The target is a bacterial GyrI-like domain-containing protein.

Target sequence: MHLKPQIKILHKKKLIGLNIEISFSNNLTYDLWQSFMKRKKEIKNVFSQDLFSMQIYPENFDFNPTVKFIKWAAVEVIQISKIPEGMDSFIFSGGLYAVFHYKGSSEDISIFKTIFNEWLPKSKYIVDNRRPHFEVLGQKYKNNNLNSEEDIYIPIKLKTN

Starting binder sequence: QDDEEEEEFRRRQKERELRIEKMYEELQKRRRRKRENGDDDDDDETEELFEEYLDLRYMALRVNPPRLDDDR

Predicted starting complex, target first:
């Protein structure tokens, strides 16, 4: 009910991982994660073991469930050097974000409803889809577990008048 | 154990994707009819359908990696 994010200006991050084009009606995210987790240890110079679940939406993203966007499974690296075959790098340029700490099951959607239906409309911000959306799954992340913790990063900008 | 969890997840995922497409088609149909009648306001049933549609999209975003205790 009284969810309050931290408003942050994020610094540049270097990511290496797998990505795939998906849509809400053809969601290949599970297969993406299965492939990535088998190969994650191939990535050298990792900054941390945190997993980045990232979405890059098109400029004209709407509610049509067949509209495609890019989904990433990645880790942050100190330096982009040896990129494993079939993987890619992504330079996250940073920017203004609302960061929500979530504790609960990974299958529970209530945090997203709170963010988009309650917090954002009452805030001075709107979503800025020019920057990626992502979740950071750290050491406290647990699949299908009520004690799981993760951080949800929403790109924002001030409402224009 | 893990195979059963994966199979169940894939089943639920397929059901969700079919429902998402069906609900979007119904939403567009209702909104098109309202516009043809000169009314852009959604009625209560259409608003409830849209909220349910959004719930399904949020569920699609909640697809996360399986827990791994050690390397694969």
């Amino acid at each position: 009910m009284h969810l309050k994010p931290q408003i942050k200006i994020l610094h540049k991050k270097k990511l290496i991982g797998l990505n795939i084009e998906i849509s809400f009606s053809n969601n290949l995210t599970y297969d993406l994660w299965q492939s990535f987790m088998k190969r994650k240890k191939e990535i050298k110079n990792v900054f941390s073991q945190d997993l980045f679940s990232m979405q890059i939406y098109p400029e004209n993203f709407d509610f049509n469930p067949t509209v495609k966007f890019i989904k990433w499974a990645a880790v942050e690296v100190i330096q982009i050097s040896k990129i494993p075959e079939g993987m890619d790098s992504f330079i996250f340029s940073g920017g203004l974000y609302a960061v929500f700490h979530y504790k609960g099951s990974s299958e529970d959607i209530s945090i997203f409803k709170t963010i988009f239906n309650e917090w954002l409309p009452k805030s001075k911000y709107i979503v800025d889809n020019r920057r990626p959306h992502f979740e950071v799954l750290g050491q406290k992340y647990k699949n299908n577990n009520l004690n799981s913790e993760e951080d949800i990063y929403i790109p924002i900008k001030l409402k224009t008048n | 154990q893990d195979d059963e969890e994966e199979e169940e997840f894939r089943r639920r995922q397929k059901e969700r994707e079919l429902r998402i497409e069906k609900m979007y088609e119904e939403l567009q149909k209702r909104r098109r009819r309202k516009r043809e009648n000169g009314d852009d306001d959604d009625d209560d049933e259409t608003e409830e359908l849209f909220e349910e549609y959004l719930d399904l999209r949020y569920m699609a975003l909640r697809v996360n990696p399986p827990r791994l205790d050690d390397d694969r």

All structures and binding effects described here were computed, and none was measured.

Round 1 introduced R12N, E17N, L61W and P66Y into the starting binder, the first parent, and was predicted to be strongly deleterious. W61 reached target F116 but gave up the leucine's contact with target F24, while N17 lost the glutamate's hydrogen bond to the target N27 backbone. Y66 found target W33 and M37, and position 12 stayed off the interface. The losses around target F24 and N27 may have outweighed the new aromatic packing, and the parent was kept.

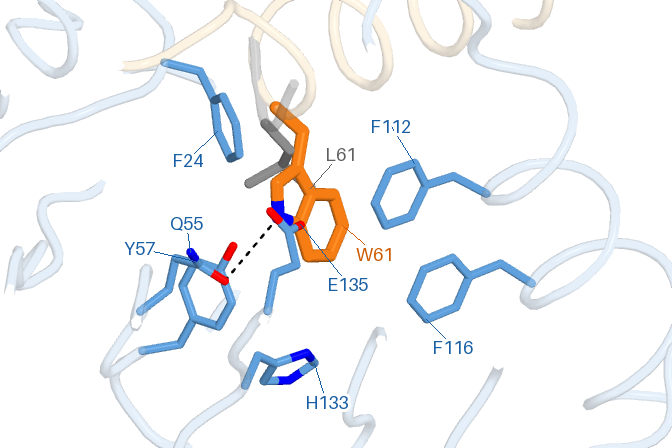
L61W, with the old side chain in gray, the new one in orange and target residues, including F24, F112 and F116, in blue. The close-ups each come from a single predicted structure, whose polar contacts are dashed; the text goes by what most predictions agree on, which may be fewer bonds.

In round 2, Y24W and N64K were predicted to strengthen binding. W24 covered the same target residues as the tyrosine: F63, N64 and P65. In the binder's tail, K64 stayed against target Y141 and added a salt bridge to target E135, which a neutral amide cannot form. That charge pair is a plausible source of the gain, though the larger ring may also have helped. Both mutations entered the parent.

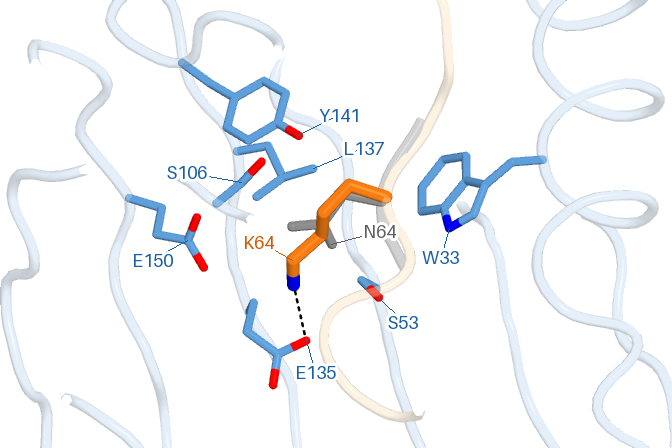
N64K near target E135, L137 and Y141.

Round 3 paired F9Y with Y53F and was predicted to be neutral. Either ring at position 9 rested on target Y30. F53 kept touching target F63 and P65 but lacked the hydroxyl that had bonded to the F63 backbone, suggesting that this bond was dispensable. The parent stayed the same.

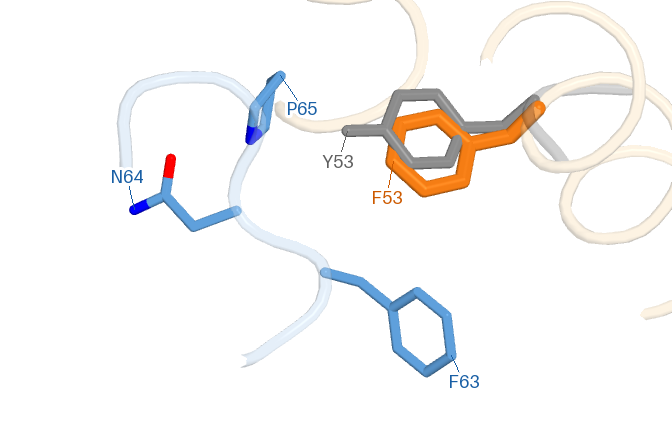
Y53F beside target F63, N64 and P65.

Q13N and R57N, in round 4, left the modelled interaction about as strong as before and were not retained. The shorter amide at 13 still bonded to the target N27 backbone. N57 remained against target F24 but lost the arginine's packing and backbone hydrogen bond with target F63, so a long, charged side chain seemed unnecessary here.

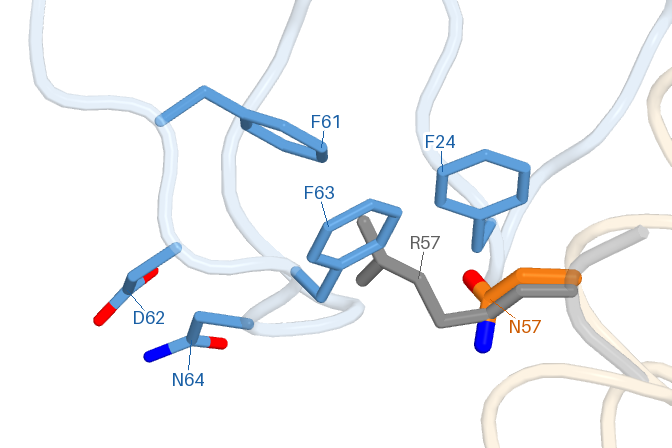
R57N with target F24, D62 and F63.

Round 5 combined E17S, L54V, R57S and R62W, and the modelled interface deteriorated. Binder R62 had donated hydrogen bonds to the backbone of target S105, S106 and D108 and formed a salt bridge with target E150. Tryptophan reached target Y102 and I111 and hydrogen-bonded to E150, but supplied neither the charge nor those backbone bonds. V54 still met target F63, whereas S57 let go of it, and S17 lost the bond to target N27. The lost polar contacts probably contributed, and the set was dropped.

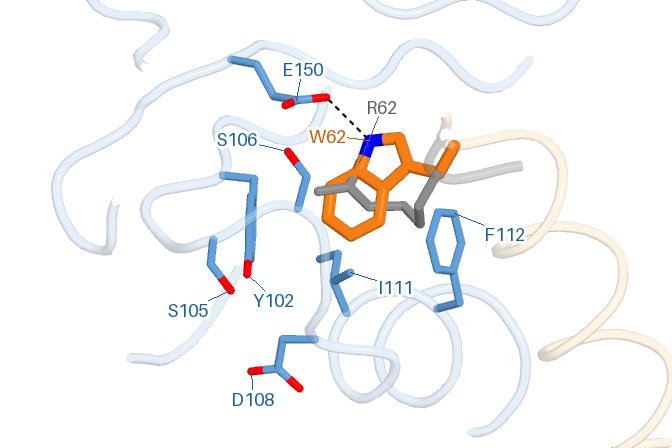
R62W among target Y102, S106, D108, F112 and E150.

With E21L, E47K, R57I and P65G in round 6, the modelled interaction got stronger. G65 gave up the proline's contacts with target W33, M37 and L137 and made a backbone hydrogen bond to target N143, while binder P66 settled against target Q34. Glycine's flexibility may have let the tail reseat itself. I57 lost the arginine's hydrogen bond but offered a nonpolar surface to target F24 and F63. L21 still touched target S25, and position 47 had no lasting contact. No mutation could be credited alone, and all four passed into the new parent.

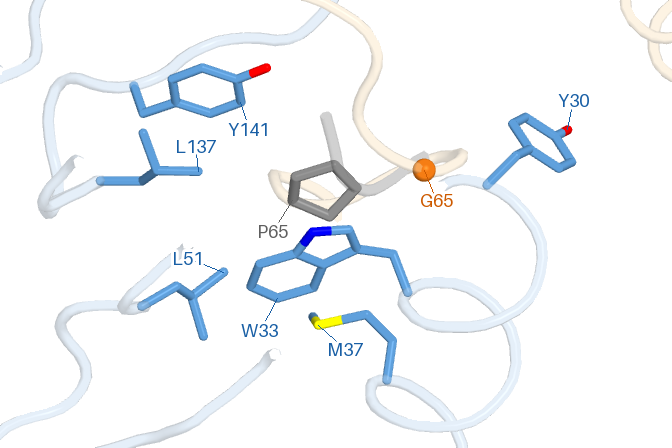
P65G near target W33, M37 and L137.

Round 7 tested W24Y, Y58H, R62H and R67W, which together were predicted to weaken binding. H62 hydrogen-bonded to target E150, but this shorter, mostly uncharged residue lost the arginine's salt bridges to target E135 and E150. H58 no longer reached target I109, K113 or N117, and Y24 lost target D62 and F63. New packing of W67 against target W33, Q34 and M37 apparently did not compensate, and the parent stood.

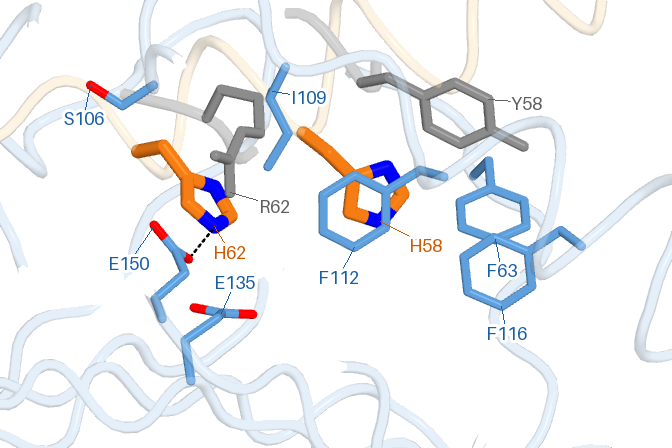
R62H and Y58H with target I109, F112, F116, E135 and E150.

E17H, I20Y, F50M and R72L made the round 8 design much less likely to bind, by the model. L72 exchanged the arginine's hydrogen bonds to the target L137 and G138 backbone for nonpolar contact with target L51, L137 and Y141. Y20 added target F24, and M50 made no steady contact. Binder positions 17 and 60 both lost their bonds to target N27, and binder E6 left target Y30 and Q34. These scattered polar losses may explain the decline, and the mutations were discarded.

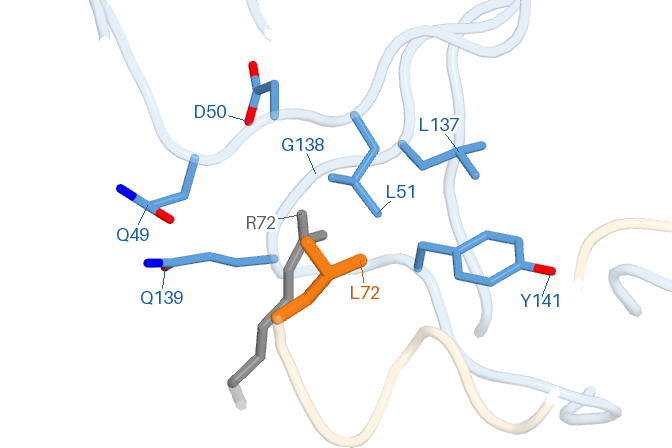
R72L beside target L51, L137, G138 and Y141.

In round 9, E6H and I57L had little predicted effect, leaving the parent in place. H6 preserved the glutamate's contacts with target Y30 and Q34 and added a hydrogen bond to Y30. L57 lay against target F24 and F63 as isoleucine had, consistent with either aliphatic shape fitting there.

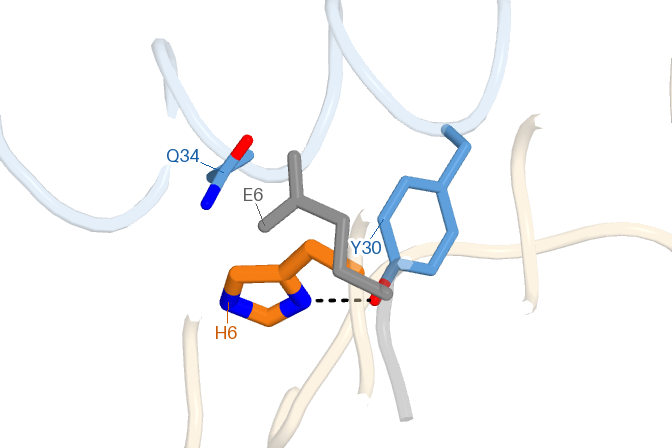
E6H next to target Y30 and Q34.

Round 10 brought Y58F and R62K, a pair predicted to be neutral and not carried forward. F58 lost the hydrogen bond to target N117 but kept its ring against target I109, F112, K113 and F116. K62 retained the salt bridge to target E150, though not the one to E135 or the arginine's backbone bonds. Ring packing at 58 and positive charge at 62 therefore seemed to matter more than the exact hydrogen bonds.

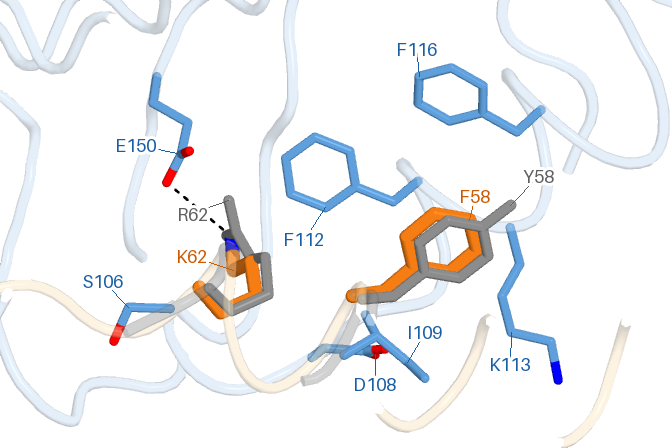
R62K and Y58F among target I109, F112, K113, F116 and E150.

After E17Q, Y58W, R67G and L68F in round 11, the modelled interface was essentially as good as the parent's. Q17 preserved the bond to the target N27 backbone, and W58 covered the tyrosine's nonpolar patch plus target F63. F68 held the leucine's site at target W33, M37, L51 and Y141 and extended to L137, while position 67 remained marginal. The larger rings seemed to fit without net benefit, and nothing was adopted.

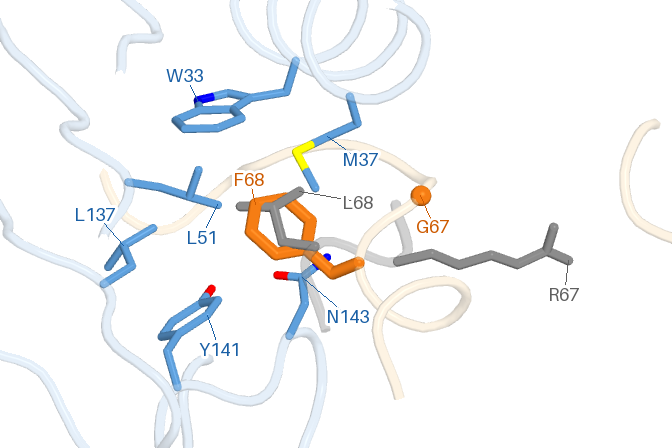
L68F and R67G near target W33, M37, L51 and Y141.

Round 12, comprising E17Y, Y53Q, A60S and L68W, was predicted to be deleterious. W68 kept the leucine's nonpolar partners and added target L137, much as phenylalanine had. Y17 and S60, however, lost the hydrogen bonds to target N27, and both Q53 and binder W24 parted from target F63. A looser hold on these target loops is a plausible cause. The parent was retained.

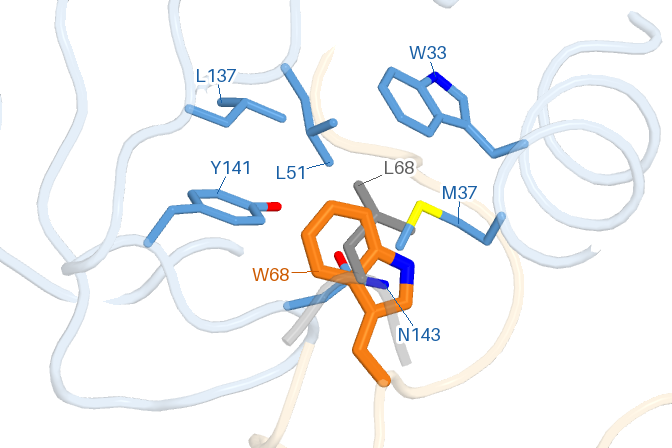
L68W with target W33, M37, L51, L137 and Y141.

For Q13R, E17S, L61Y and R62Y in round 13, the modelled interaction got much weaker. Y62 had a hydrogen bond to target E150 in place of the arginine's salt bridges. Y61 reached target Y57 and H133, putting a bulkier, more polar group in the leucine's site. R13 paired with target D31, but neither it nor S17 bonded to target N27. The lost charge at 62, the added bulk at 61 and the release of N27 could each have contributed, and all four mutations were set aside.

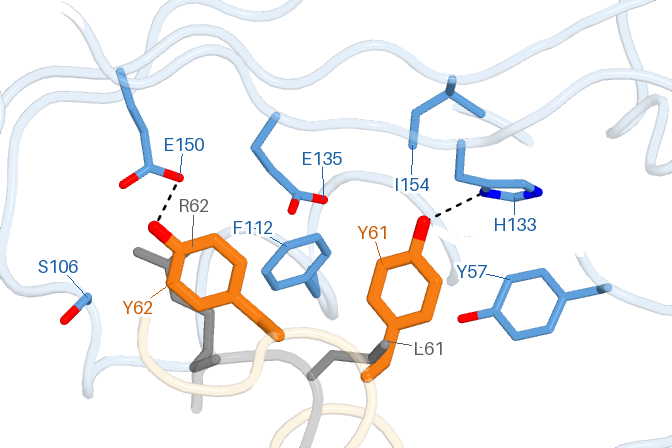
R62Y and L61Y among target Y57, F112, H133 and E150.

Round 14 introduced F9H, M59E, R67G and D71F, and predicted binding hardly changed. H9 and E59 kept their predecessors' contacts with target Y30 and I109, respectively, suggesting that these positions accept polar residues. G67 only grazed target M37, and F71 only brushed target K40, so the new ring had little to bury against. The parent went on unchanged.

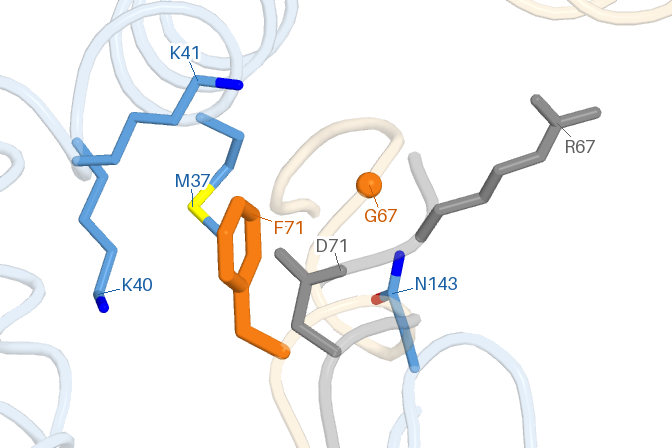
D71F and R67G near target M37, K40 and N143.

E6I, W24Q, R62T and D69N, in round 15, were predicted to weaken binding greatly. T62 touched target E107, I109 and F112 but, being short and uncharged, replaced none of the arginine's salt bridges or backbone bonds. Q24 hydrogen-bonded to target N64 while losing the indole's contact with target D62 and F63. I6 lost the bond to target Q34, and N69 largely withdrew from target K142 and N143. The damage was probably shared among these sites, and the set was rejected.

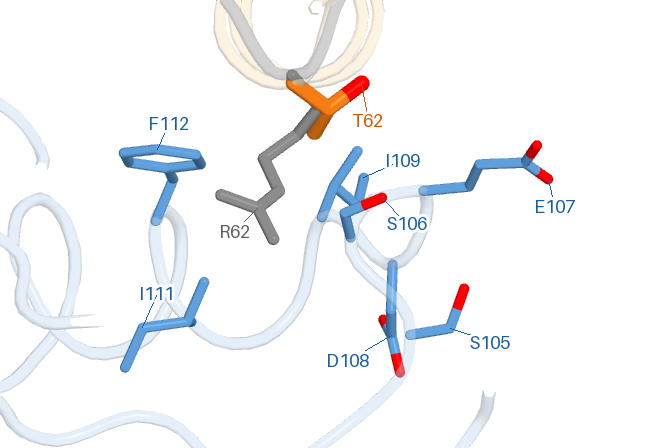
R62T beside target S106, E107, I109 and F112.

In round 16, with E17S, I57S, L61W and P66F, the modelled interface deteriorated sharply. W61 left target F112 for target Y57 and F69, and nearby binder Y58 lost target K113 and N117, as though the large ring had disturbed the seating of the second helix. S57 lost target F63, and S17 lost target N26 and N27. F66 moved from the proline's target Y30 and Q34 to W33, M37 and L51 without rescuing the design, so the parent remained.

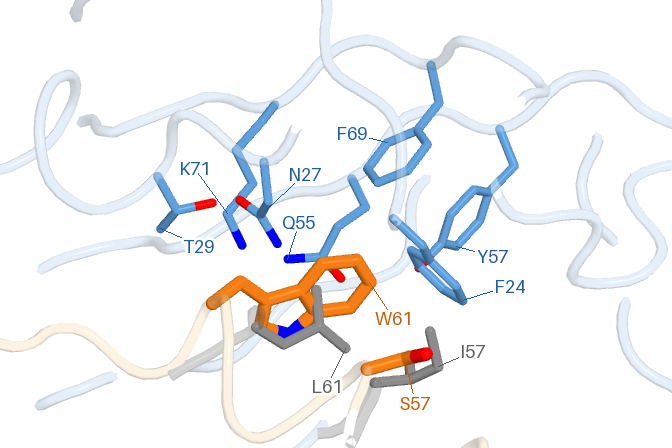
L61W and I57S with target F24, Q55, Y57 and F69, the old binder superimposed on the new pose.

Round 17 combined F9R, E17L, L54T and R62T and was predicted to be strongly deleterious. T62 again lacked the salt bridges to target E135 and E150. L17 could not hydrogen-bond through its side chain to target N27, and T54 lost the leucine's contact with target F63. A new salt bridge from R9 to target D31 was apparently too little to offset this, and none of the mutations was kept.

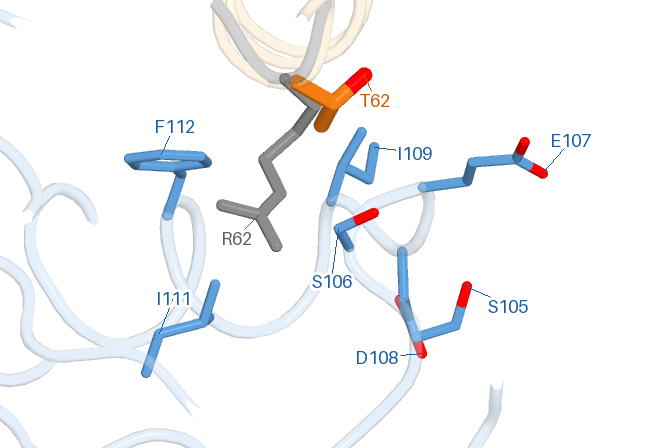
R62T with target S106, D108, I109 and F112.

The best design was the parent established in round 6, carrying E21L, Y24W, E47K, R57I, N64K and P65G. By the model it was far more likely to bind than the starting binder, and its interface was predicted with confidence.

Final binder sequence: QDDEEEEEFRRRQKERELRILKMWEELQKRRRRKRENGDDDDDDETKELFEEYLDLIYMALRVKGPRLDDDR

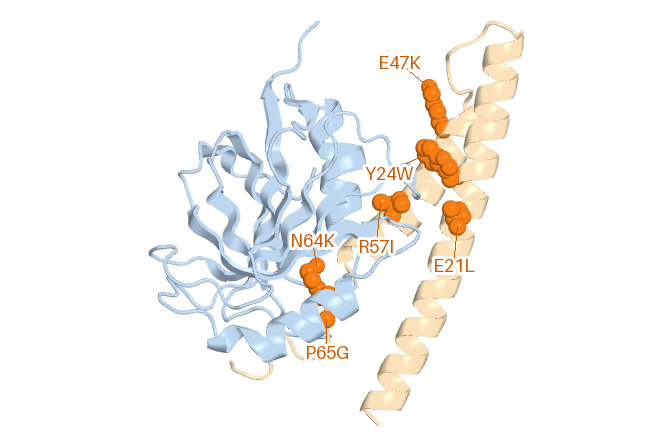
The final complex, with the target in pale blue, the binder in pale orange and side chains that differ from the start as orange spheres.

For this target, the predictions favor a second helix with a long, positive side chain at binder position 62, arginine or lysine, reaching target E150. Beside it they favor leucine at 61 against target F24 and F112, and tyrosine, phenylalanine or tryptophan at 58 against target I109, F112 and F116. Binder W24, L54 and an aliphatic residue at 57 suit target F63, while glutamate or glutamine at 17 holds the target N27 backbone. In the tail, the favored combination is lysine at 64 for target E135, glycine at 65, and a hydrophobic residue at 68 for target W33, M37 and L51, with binder D69 and R72 bonding to the target backbone.

The predictions disfavor large rings at binder position 61, uncharged residues at 62, and replacements at 17 that release target N27. These changes always came with other mutations, often with one another, so their separate costs remain inferences.